# Substitutions in an antibody Fv against the tissue-type plasminogen activator kringle domain

The starting design is an antibody Fv modelled against a kringle domain of human tissue-type plasminogen activator. All structures and binding outcomes here are computer predictions, not measurements.

Target: CYFGNGSAYRGTHSLTESGASCLPWNSMILIGKVYTAQNPSAQALGLGKHNYCRNPDGDAKPWCHVLKNRRLTWEYCDVPSC

Starting design: VH: QVQLQESGPGLVKPSETLSLTCTVSGFSVSKGAWHWVRQAPGKGLEWLGVILPGGVTHYNTPFTSRLTISVDTSKNQFSLKLSSVTAADTAVYYCARIRLTSSSHWGQGTLVTVSS VL: EIVLTQSPDFQSVTPKEKVTITCRASQSVNEFLHWYQQKPDQSPKLLIKHASTLDSGIPSRFSGSGSGTDFTLTINSLEAEDAATYYCQQLNSWPLTFGQGTKLEIK

Predicted complex (target, then binder):
């Protein structure tokens, strides 16, 4: 579960509300993007070599990048609020 | 219900440091992504930088040597310091909550004039 | 840095017309693009998020479309209150950038 908006969430959930699998934050597809494990200080945002749900931009709840119909997008994760 | 309000001096002398504070209501400053955007009179919007949860900052390239964005959690505020200002830094400064996925929130803006 | 070029810079429009504003990115921004409306002496107001999603409380006459490098904001049946400057913003890459703006005025 996550507290507040999940900006501090560091759990291992990796599925979105639609059941899609999260892309790894270090995925080659994410090179150059605003939220990727390759950015400086990404570890402080909980980003790393994993596909776990995170909230690096202070959004409503944890989310991740997904591919939908070969298009890069994002979805909220199916992580319960504590 | 999130509200942002800029405050600070409206007049700054050249070569000095421009210092602004944004007071956040209805949300914890430690959990958000907080941006500064400015707009010179009659011109477009210019993104200055952001401070993310965890204290991670990104600054626009022309400002990397002059700009500091910081958070004060005890006052639920975040701030901007822009050093060595010139007349070119005269603008309306907005604080904003900008998110990739969700709605945004903006302060009302504050005009800062750089003049002797 | 990703440059966003809006077209047109300025347009004088008649109420009830359909208005189309374009935003072209210098490289792909996927769908990570927002549209804002700014009236004189006001802060920007988010209209469209993620290229095509209407923000809460925004009239349905506004719509957004596009992905990659070419994006469009459409006002279907313009109203007088829509006179404003419109900006696109990409959120794909740091630094975040805005288009130069498109000013709409009512005849």
């Amino acid at each position: 579960c996550y507290f507040g908006n999940g900006s501090a969430y560091r759990g291992t959930h990796s599925l979105t509300e639609s059941g899609a699998s999260c892309l790894p934050w270090n995925s080659m597809i994410l090179i150059g993007k605003v939220y990727t494990a390759q950015n400086p200080s990404a570890q402080a945002l909980g980003l790393g070599k994993h596909n776990y749900c995170r909230n690096p931009d202070g959004d409503a709840k944890p989310w991740c990048h997904v591919l939908k119909n070969r298009r890069l997008t994002w979805e909220y994760c199916d992580v319960p609020s504590c | 219900q999130v509200q942002l309000q800029e405050s600070g001096p409206g007049l700054v002398k050249p070569s000095e440091t421009l210092s602004l504070t944004c007071t956040v209501s209805g949300f914890s400053v430690s959990k958000g992504a907080w941006h500064w955007v400015r707009q010179a009179p009659g011109k477009g919007l210019e993104w200055l930088g952001v401070i993310l949860p965890g204290g991670v900052t990104h600054y626009n390239t022309p400002f990397t040597s002059r700009l500091t964005i910081s958070v004060d959690t005890s006052k639920n505020q975040f701030s901007l310091k822009l050093s060595s200002v010139t007349a070119a830094d005269t603008a309306v400064y907005y604080c904003a909550r900008i998110r990739l996925t969700s709605s945004s929130h903006w302060g009302q803006g504050t005009l800062v004039t750089v003049s002797s | 840095e990703i440059v966003l070029t809006q077209s047109p810079d300025f347009q004088s429009v008649t109420p009830k017309e359909k208005v189309t504003i374009t935003c072209r990115a210098s490289q792909s921004v996927n769908e990570f693009l927002h549209w804002y409306q700014q009236k004189p002496d006001q802060s920007p107001k988010l209209l469209i998020k993620h290229a095509s999603t209407l923000d809460s409380g925004i009239p349905s006459r506004f719509s957004g479309s596009g992905s990659g490098t070419d994006f469009t904001l459409t006002i279907n049946s313009l109203e007088a209150e829509d006179a404003a400057t419109y900006y696109c913003q990409q959120l794909n890459s740091w630094p975040l950038t805005f288009g130069q703006g498109t000013k709409l005025e009512i005849k």

Numbering is sequential along each chain. The third heavy-chain binding loop sits against the target's acidic D57–G58–D59 segment and its aromatic W63, W74 and Y76. Heavy-chain L100 rests on target W63, while heavy-chain T101 and S102 hydrogen-bond to target D59. The first two heavy-chain loops reach target N5, S7, Y35 and L45.

Light-chain W94 lies against target V34 and Y35, light-chain N30 and F32 cover target L72, and light-chain E31 forms a salt bridge with target R71. Each variant is built on the template, the best design so far.

## 1. Heavy-chain A33->K and S102->L

The interface after heavy-chain A33->K and S102->L is plausibly far less stable, and the template stays. In the template, the alanine sits against target D57 and the serine hydrogen-bonds to target D59 and Y76. The variant cannot be placed reliably, so its contacts are unknown. Lysine may be too long despite its complementary charge, and leucine lacks serine's hydroxyl.

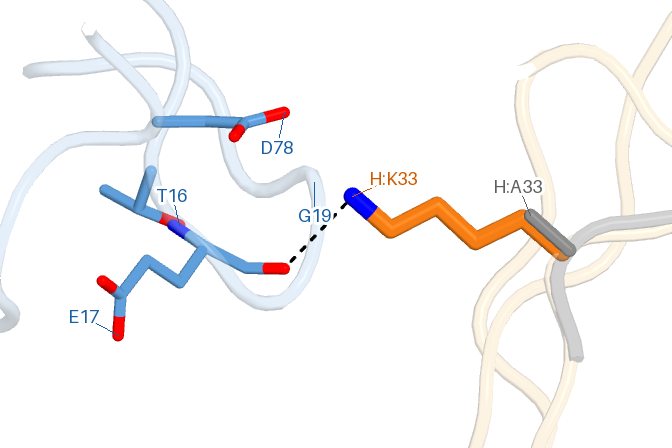
Heavy-chain A33->K, with the old binder overlaid on the new pose, the old side chain gray, the new one orange and target T16, E17, G19 and D78 blue. Only one of the repeated predictions is pictured each time, with dashes for its possible hydrogen bonds; the text counts only contacts that most of the models share.

## 2. Heavy-chain P53->H and light-chain L96->I

In silico, heavy-chain P53->H with light-chain L96->I should lower affinity, so neither is kept. Proline's packing on target S7 gives way to glancing histidine contacts around target S7, R10 and L45. The isoleucine loses leucine's faint contact with target V34. A looser fit at either site could be responsible.

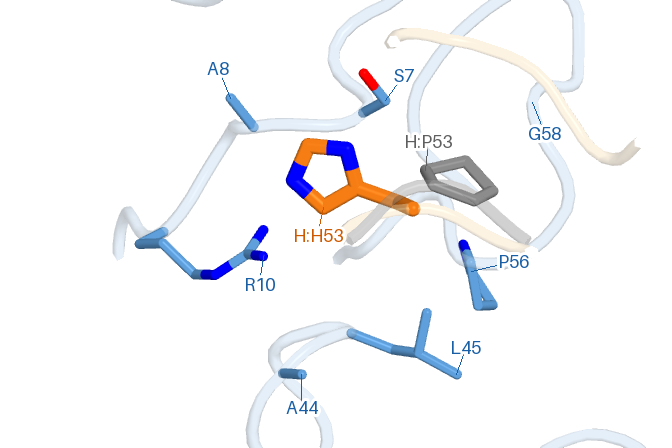
Heavy-chain P53->H with target S7, A8, R10, A44 and L45.

## 3. Heavy-chain K31->Y and light-chain S93->T

The short version for heavy-chain K31->Y and light-chain S93->T: binding is expected to be worse. Tyrosine keeps the backbone hydrogen bond to target N5 and adds packing on target S7. Threonine, like serine, bonds to the target G32 backbone. These contacts do not explain the decline, and the template stands.

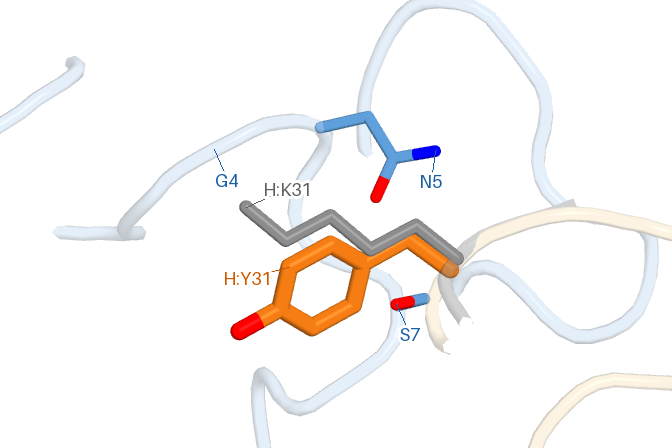
Heavy-chain K31->Y with target G4, N5 and S7.

## 4. Heavy-chain R99->Y and light-chain H50->L

Prediction: heavy-chain R99->Y with light-chain H50->L leaves binding about as it is. Arginine only grazes the target's acidic loop, whereas tyrosine lies along target G58 and D59 and bonds to the G58 backbone. Leucine gives up histidine's hydrogen bonds to target T73 and W74. Gain and loss may cancel, and neither substitution is kept.

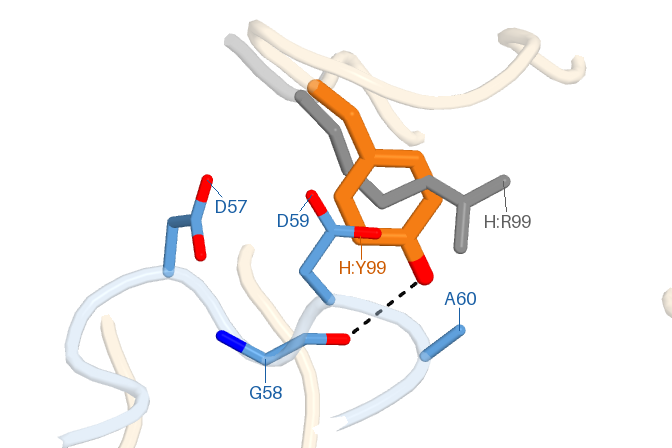
Heavy-chain R99->Y with target D57, G58, D59 and A60.

## 5. Heavy-chain K31->G and A33->S

Summary for heavy-chain K31->G and A33->S: a slight predicted improvement. Glycine retains the backbone hydrogen bond to target N5, which needs no lysine side chain. Serine sits against target D57 as alanine does and adds a hydrogen bond to its backbone. A small hydroxyl plausibly suits this polar loop, although the two effects cannot be separated. Both substitutions enter the template.

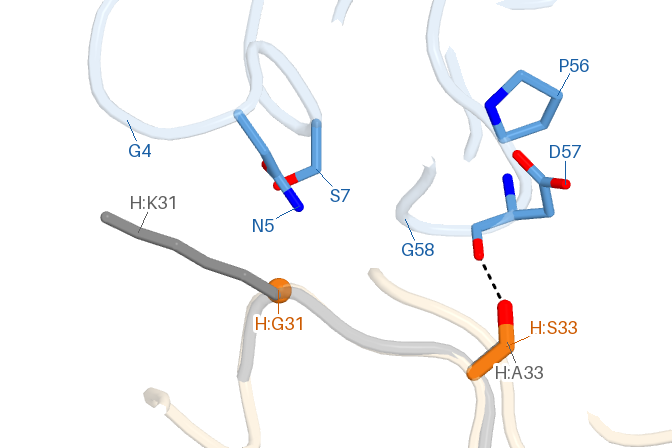
Heavy-chain K31->G and A33->S with target N5, S7, P56 and D57.

## 6. Heavy-chain G54->W and light-chain F32->L

Against the template, heavy-chain G54->W and light-chain F32->L are predicted to make a poorer binder. Where glycine hardly reaches target A44, tryptophan covers target A8, A44 and L45 and bonds to the target S7 backbone. However, leucine loses phenylalanine's packing on target L72 and T73, and heavy-chain L100 loses its backbone bond to target D57. The losses seem to outweigh the added surface, and the pair is dropped.

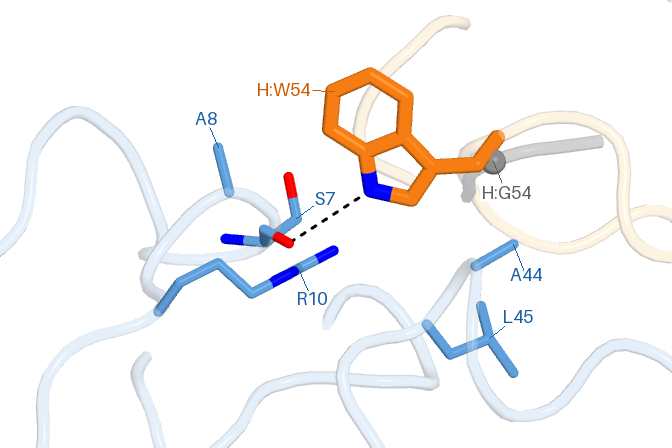
Heavy-chain G54->W with target S7, A8, A44 and L45.

## 7. Heavy-chain P53->L and T101->K

After heavy-chain P53->L and T101->K, the interface is plausibly a little more stable. Leucine keeps proline's contact with target S7 and extends to the nonpolar target L45 and P56. Lysine gives up threonine's side-chain hydrogen bonds to target D59 and Y76 but keeps the backbone bond to D59 and lies against target W74 and Y76. Broader packing at either position may help. Both are carried forward.

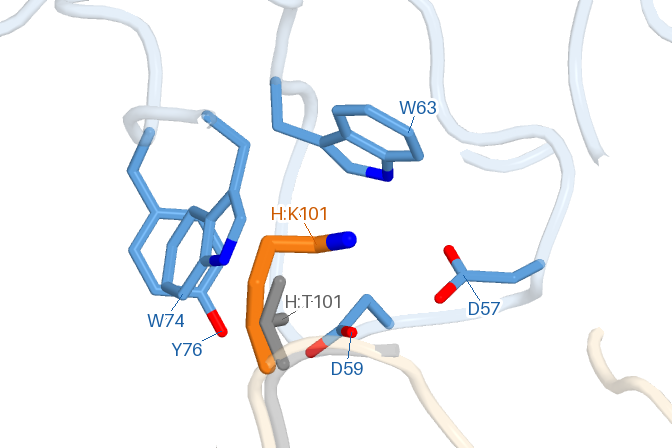
Heavy-chain T101->K with target D57, D59, W63, W74 and Y76.

## 8. Heavy-chain L52->Y and L53->Y

In silico, heavy-chain L52->Y and L53->Y should lower affinity sharply. Heavy-chain Y52 preserves packing on target Y35 and L45 and adds a hydrogen bond to Y35, but heavy-chain Y53 leaves target S7, L45 and P56 for target A8. Light-chain contacts with target Y35 and L72 also disappear, suggesting that the adjacent rings shift the whole Fv. The template keeps both leucines.

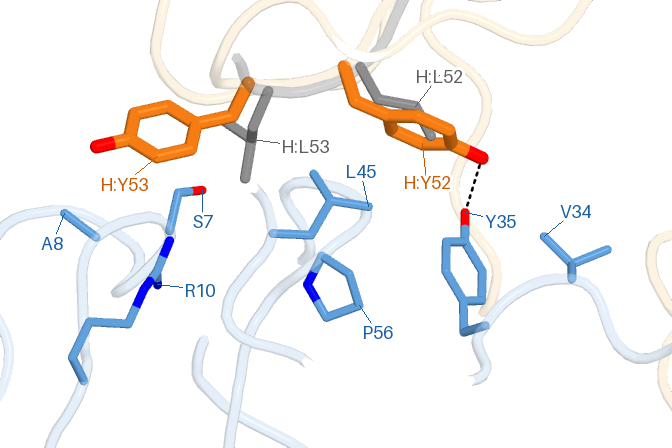
Heavy-chain L52->Y and L53->Y with target S7, A8, Y35, L45 and P56.

## 9. Heavy-chain F27->H and V56->Y

The short version for heavy-chain F27->H and V56->Y: no real change in predicted binding. Histidine turns phenylalanine's marginal contact with target N5 into a hydrogen bond. Tyrosine meets target P40 and S41 in place of valine's partner, target L45. This looks like an even exchange, and the template stays.

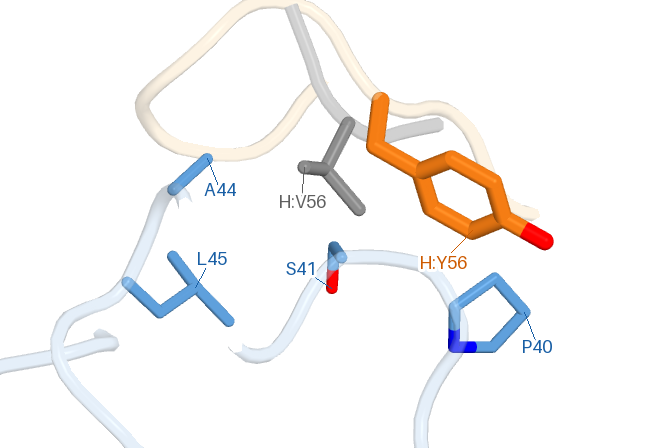
Heavy-chain V56->Y with target P40, S41, A44 and L45.

## 10. Heavy-chain K101->T and light-chain W94->L

Prediction: heavy-chain K101->T with light-chain W94->L greatly weakens binding. No dependable arrangement of the complex emerges. In the template, the lysine contacts target W74 and Y76, while the tryptophan covers target V34 and Y35 and bonds to the V34 backbone. Earlier templates accommodate the threonine, so losing the broad indole ring is the likelier cause, though this is not isolated. Neither substitution is kept.

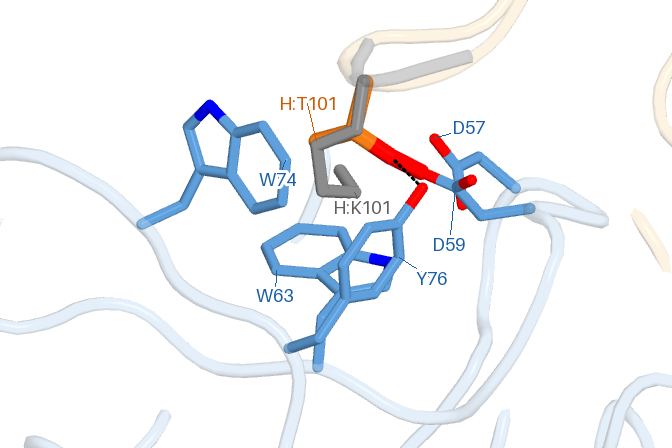
Heavy-chain K101->T with target D59, W63, W74 and Y76.

## 11. Heavy-chain G31->L and H58->N

Summary for heavy-chain G31->L and H58->N: a predicted setback, leaving the template unchanged. Leucine keeps glycine's backbone bond to target N5 and adds one to target S7. Neither residue at heavy-chain 58 engages the target consistently. The cost may be indirect, since heavy-chain S102 loses its backbone bond to target D59 and light-chain N30 comes away from target L72.

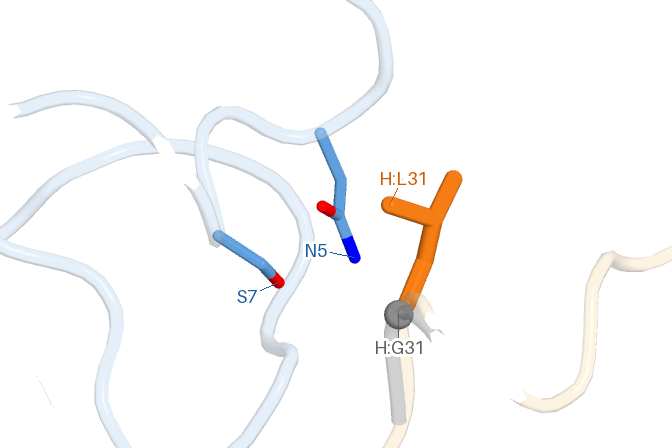
Heavy-chain G31->L with target N5 and S7.

## 12. Heavy-chain R99->N and S102->I

Against the template, heavy-chain R99->N and S102->I are predicted to leave binding essentially unchanged. Arginine rests on target G58 and D59; asparagine stays against D59 and bonds to the target backbone at D57 and G58. Isoleucine exchanges serine's hydrogen bonds to target D59 and Y76 for packing on target D59 and A60. The new bonds may offset the lost ones. The pair is not adopted.

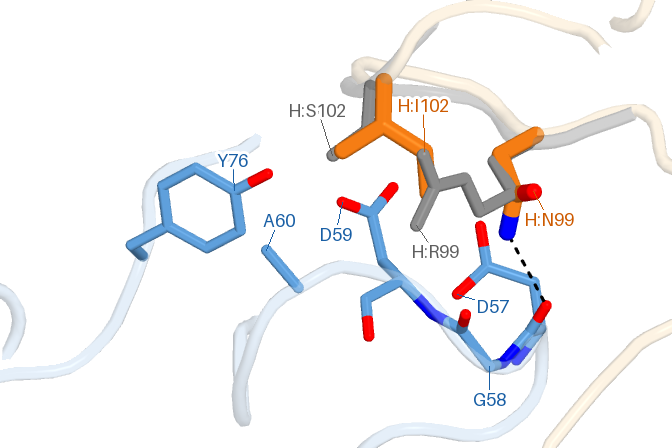
Heavy-chain R99->N and S102->I with target D57, G58, D59, A60 and Y76.

## 13. Heavy-chain G31->K and light-chain H50->T

The interface after heavy-chain G31->K and light-chain H50->T is plausibly much less stable, and the template holds. Lysine merely brushes the target, without glycine's backbone bond to target N5. Threonine still touches target W74 but lacks histidine's hydrogen bonds to target T73 and W74. The starting design carries this lysine and variant 4 tolerates losing those histidine bonds, so the large drop may reflect the combination or threonine itself.

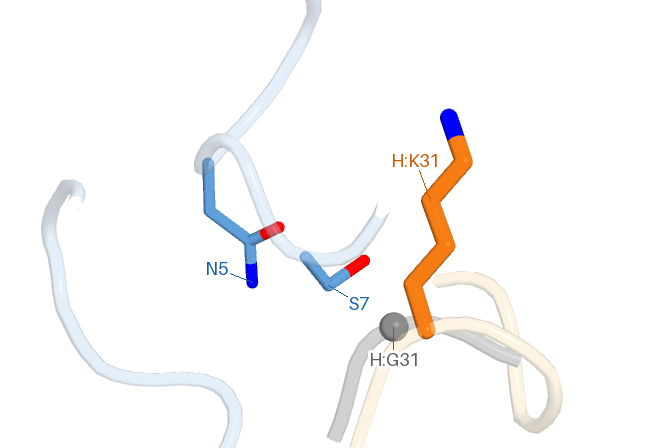
Heavy-chain G31->K with target N5 and S7.

## 14. Heavy-chain K101->H and light-chain F32->Y

In silico, heavy-chain K101->H with light-chain F32->Y should not appreciably alter affinity. Histidine replaces lysine's packing on target W74 and Y76 with packing on target D59, W63 and W74, plus a hydrogen bond to W74. Tyrosine leaves phenylalanine's site on target L72, T73 and W74 to touch target K33 and bond to target H65. The shifts may balance, and the template stays.

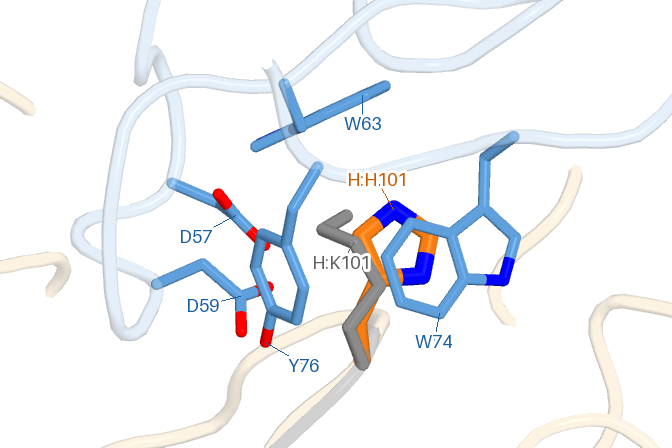
Heavy-chain K101->H with target D59, W63, W74 and Y76.

## 15. Heavy-chain L53->P and V56->H

The short version for heavy-chain L53->P and V56->H: binding is predicted to be weaker. Proline retains leucine's contacts with target L45 and P56 but not S7. Histidine leaves valine's place on target L45 for target P40 and S41. A similar move is tolerated in variant 9, which tentatively points to the proline, although histidine's polarity could also matter. Both are discarded.

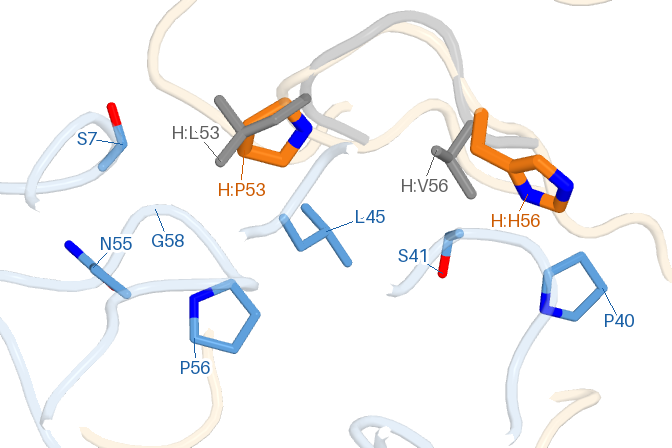
Heavy-chain L53->P and V56->H with target S7, P40, S41, L45 and P56.

## 16. Heavy-chain L53->K and K101->I

Prediction: heavy-chain L53->K with K101->I leaves binding roughly level. Heavy-chain K53 touches target S7 and A8, giving up target L45 and P56. Heavy-chain I101 keeps the contacts with target W74 and Y76 and adds packing on target D59 and W63, perhaps compensating. A positive charge at heavy-chain 101 thus appears dispensable despite the nearby aspartates. The template is unchanged.

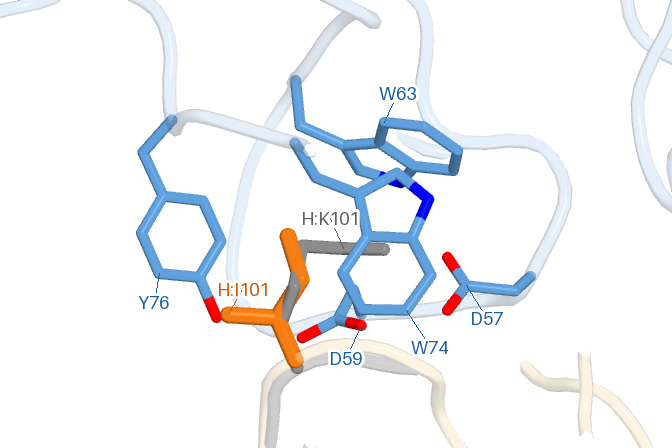
Heavy-chain K101->I with target D59, W63, W74 and Y76.

## 17. Heavy-chain K101->H and light-chain N30->Y

Summary for heavy-chain K101->H and light-chain N30->Y: a predicted improvement, and both join the template. Histidine sits against target W63 and W74, without lysine's backbone bond to target D59 or contact with target Y76. Tyrosine keeps asparagine's contact with target L72 and also reaches target K33, whose long side chain offers a surface for a ring. Variant 14 carries the same histidine and is neutral, which hints that this tyrosine contributes, but its own second substitution could mask a gain from histidine.

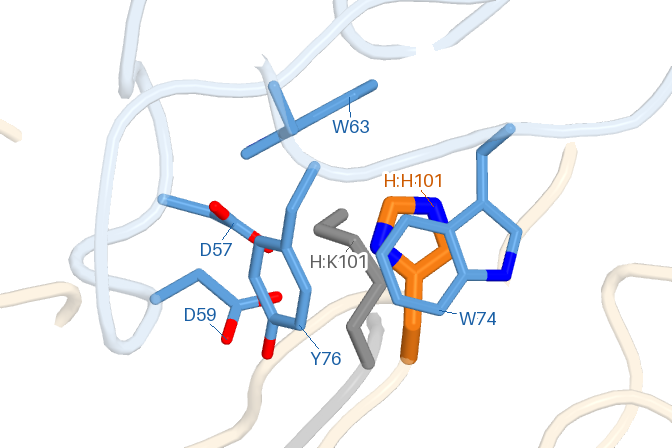
Heavy-chain K101->H with target D57, D59, W63, W74 and Y76.

## 18. Light-chain Y30->D and S93->T

Against the template, light-chain Y30->D and S93->T are predicted to give a comparable binder. Aspartate replaces tyrosine's packing on target K33 and L72 with a salt bridge to K33, while threonine preserves serine's bond to the target G32 backbone. Charge pairing plausibly stands in for ring packing here. Neither substitution is carried forward.

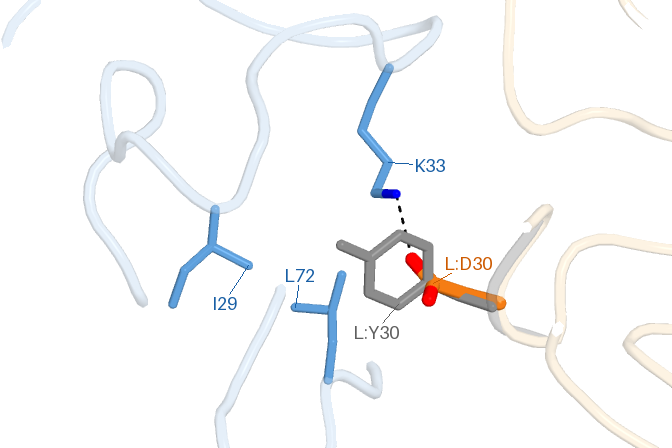
Light-chain Y30->D with target I29, K33 and L72.

## The final design

Variant 17 is the best overall and is predicted to bind far better than the starting design. It carries heavy-chain K31->G, A33->S, P53->L and T101->H, together with light-chain N30->Y.

Final design: VH: QVQLQESGPGLVKPSETLSLTCTVSGFSVSGGSWHWVRQAPGKGLEWLGVILLGGVTHYNTPFTSRLTISVDTSKNQFSLKLSSVTAADTAVYYCARIRLHSSSHWGQGTLVTVSS VL: EIVLTQSPDFQSVTPKEKVTITCRASQSVYEFLHWYQQKPDQSPKLLIKHASTLDSGIPSRFSGSGSGTDFTLTINSLEAEDAATYYCQQLNSWPLTFGQGTKLEIK

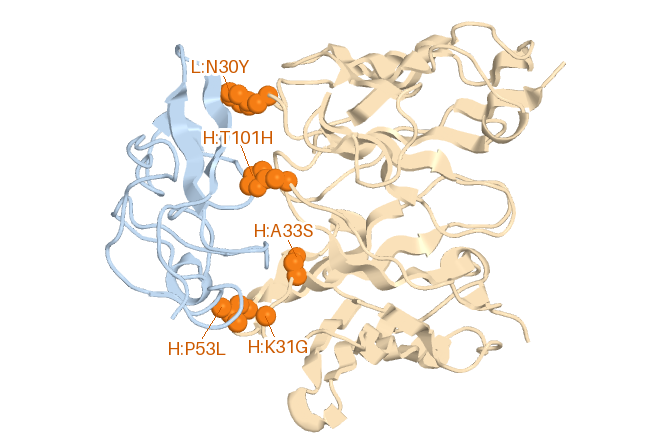
The whole final complex, with the target pale blue, the binder pale orange and side chains that differ from the start as orange spheres.

## What this target wants from a binder

Because every variant pairs two substitutions, preferences at single positions are inferences. The predictions favor hydrogen bonds to the target's acidic loop combined with packing on its aromatic residues. Heavy-chain R97, R99 and S102 and the heavy-chain L100 backbone supply the bonds, while heavy-chain L100 and H101 together cover target V34, Y35, W63 and W74. Heavy-chain 101 seems to need packing more than charge, with histidine, lysine and isoleucine all accommodated. Heavy-chain 99 and 102 also allow some exchange.

Around this core, the predictions favor small residues at heavy-chain 31 and 33, and aliphatic ones at heavy-chain 52, 53 and 56 near target S7 and L45, although tyrosine is tolerated at 56. They also favor rings at light-chain W94, F32 and H50, facing target V34 and Y35, L72, and W74 respectively. Light-chain 30 can meet target K33 with either a ring or a negative charge. The salt bridge from light-chain E31 to target R71 and the backbone bond from light-chain N92 to target V34 appear in both the starting and final designs, but their importance is untested.

The computed results argue against long or bulky residues at heavy-chain 31 and 33, paired tyrosines at heavy-chain 52 and 53, leucine at light-chain 32 or 94, and possibly threonine at light-chain 50. Several variants gain a local contact yet are predicted to bind worse, so each substitution is best judged across the whole interface.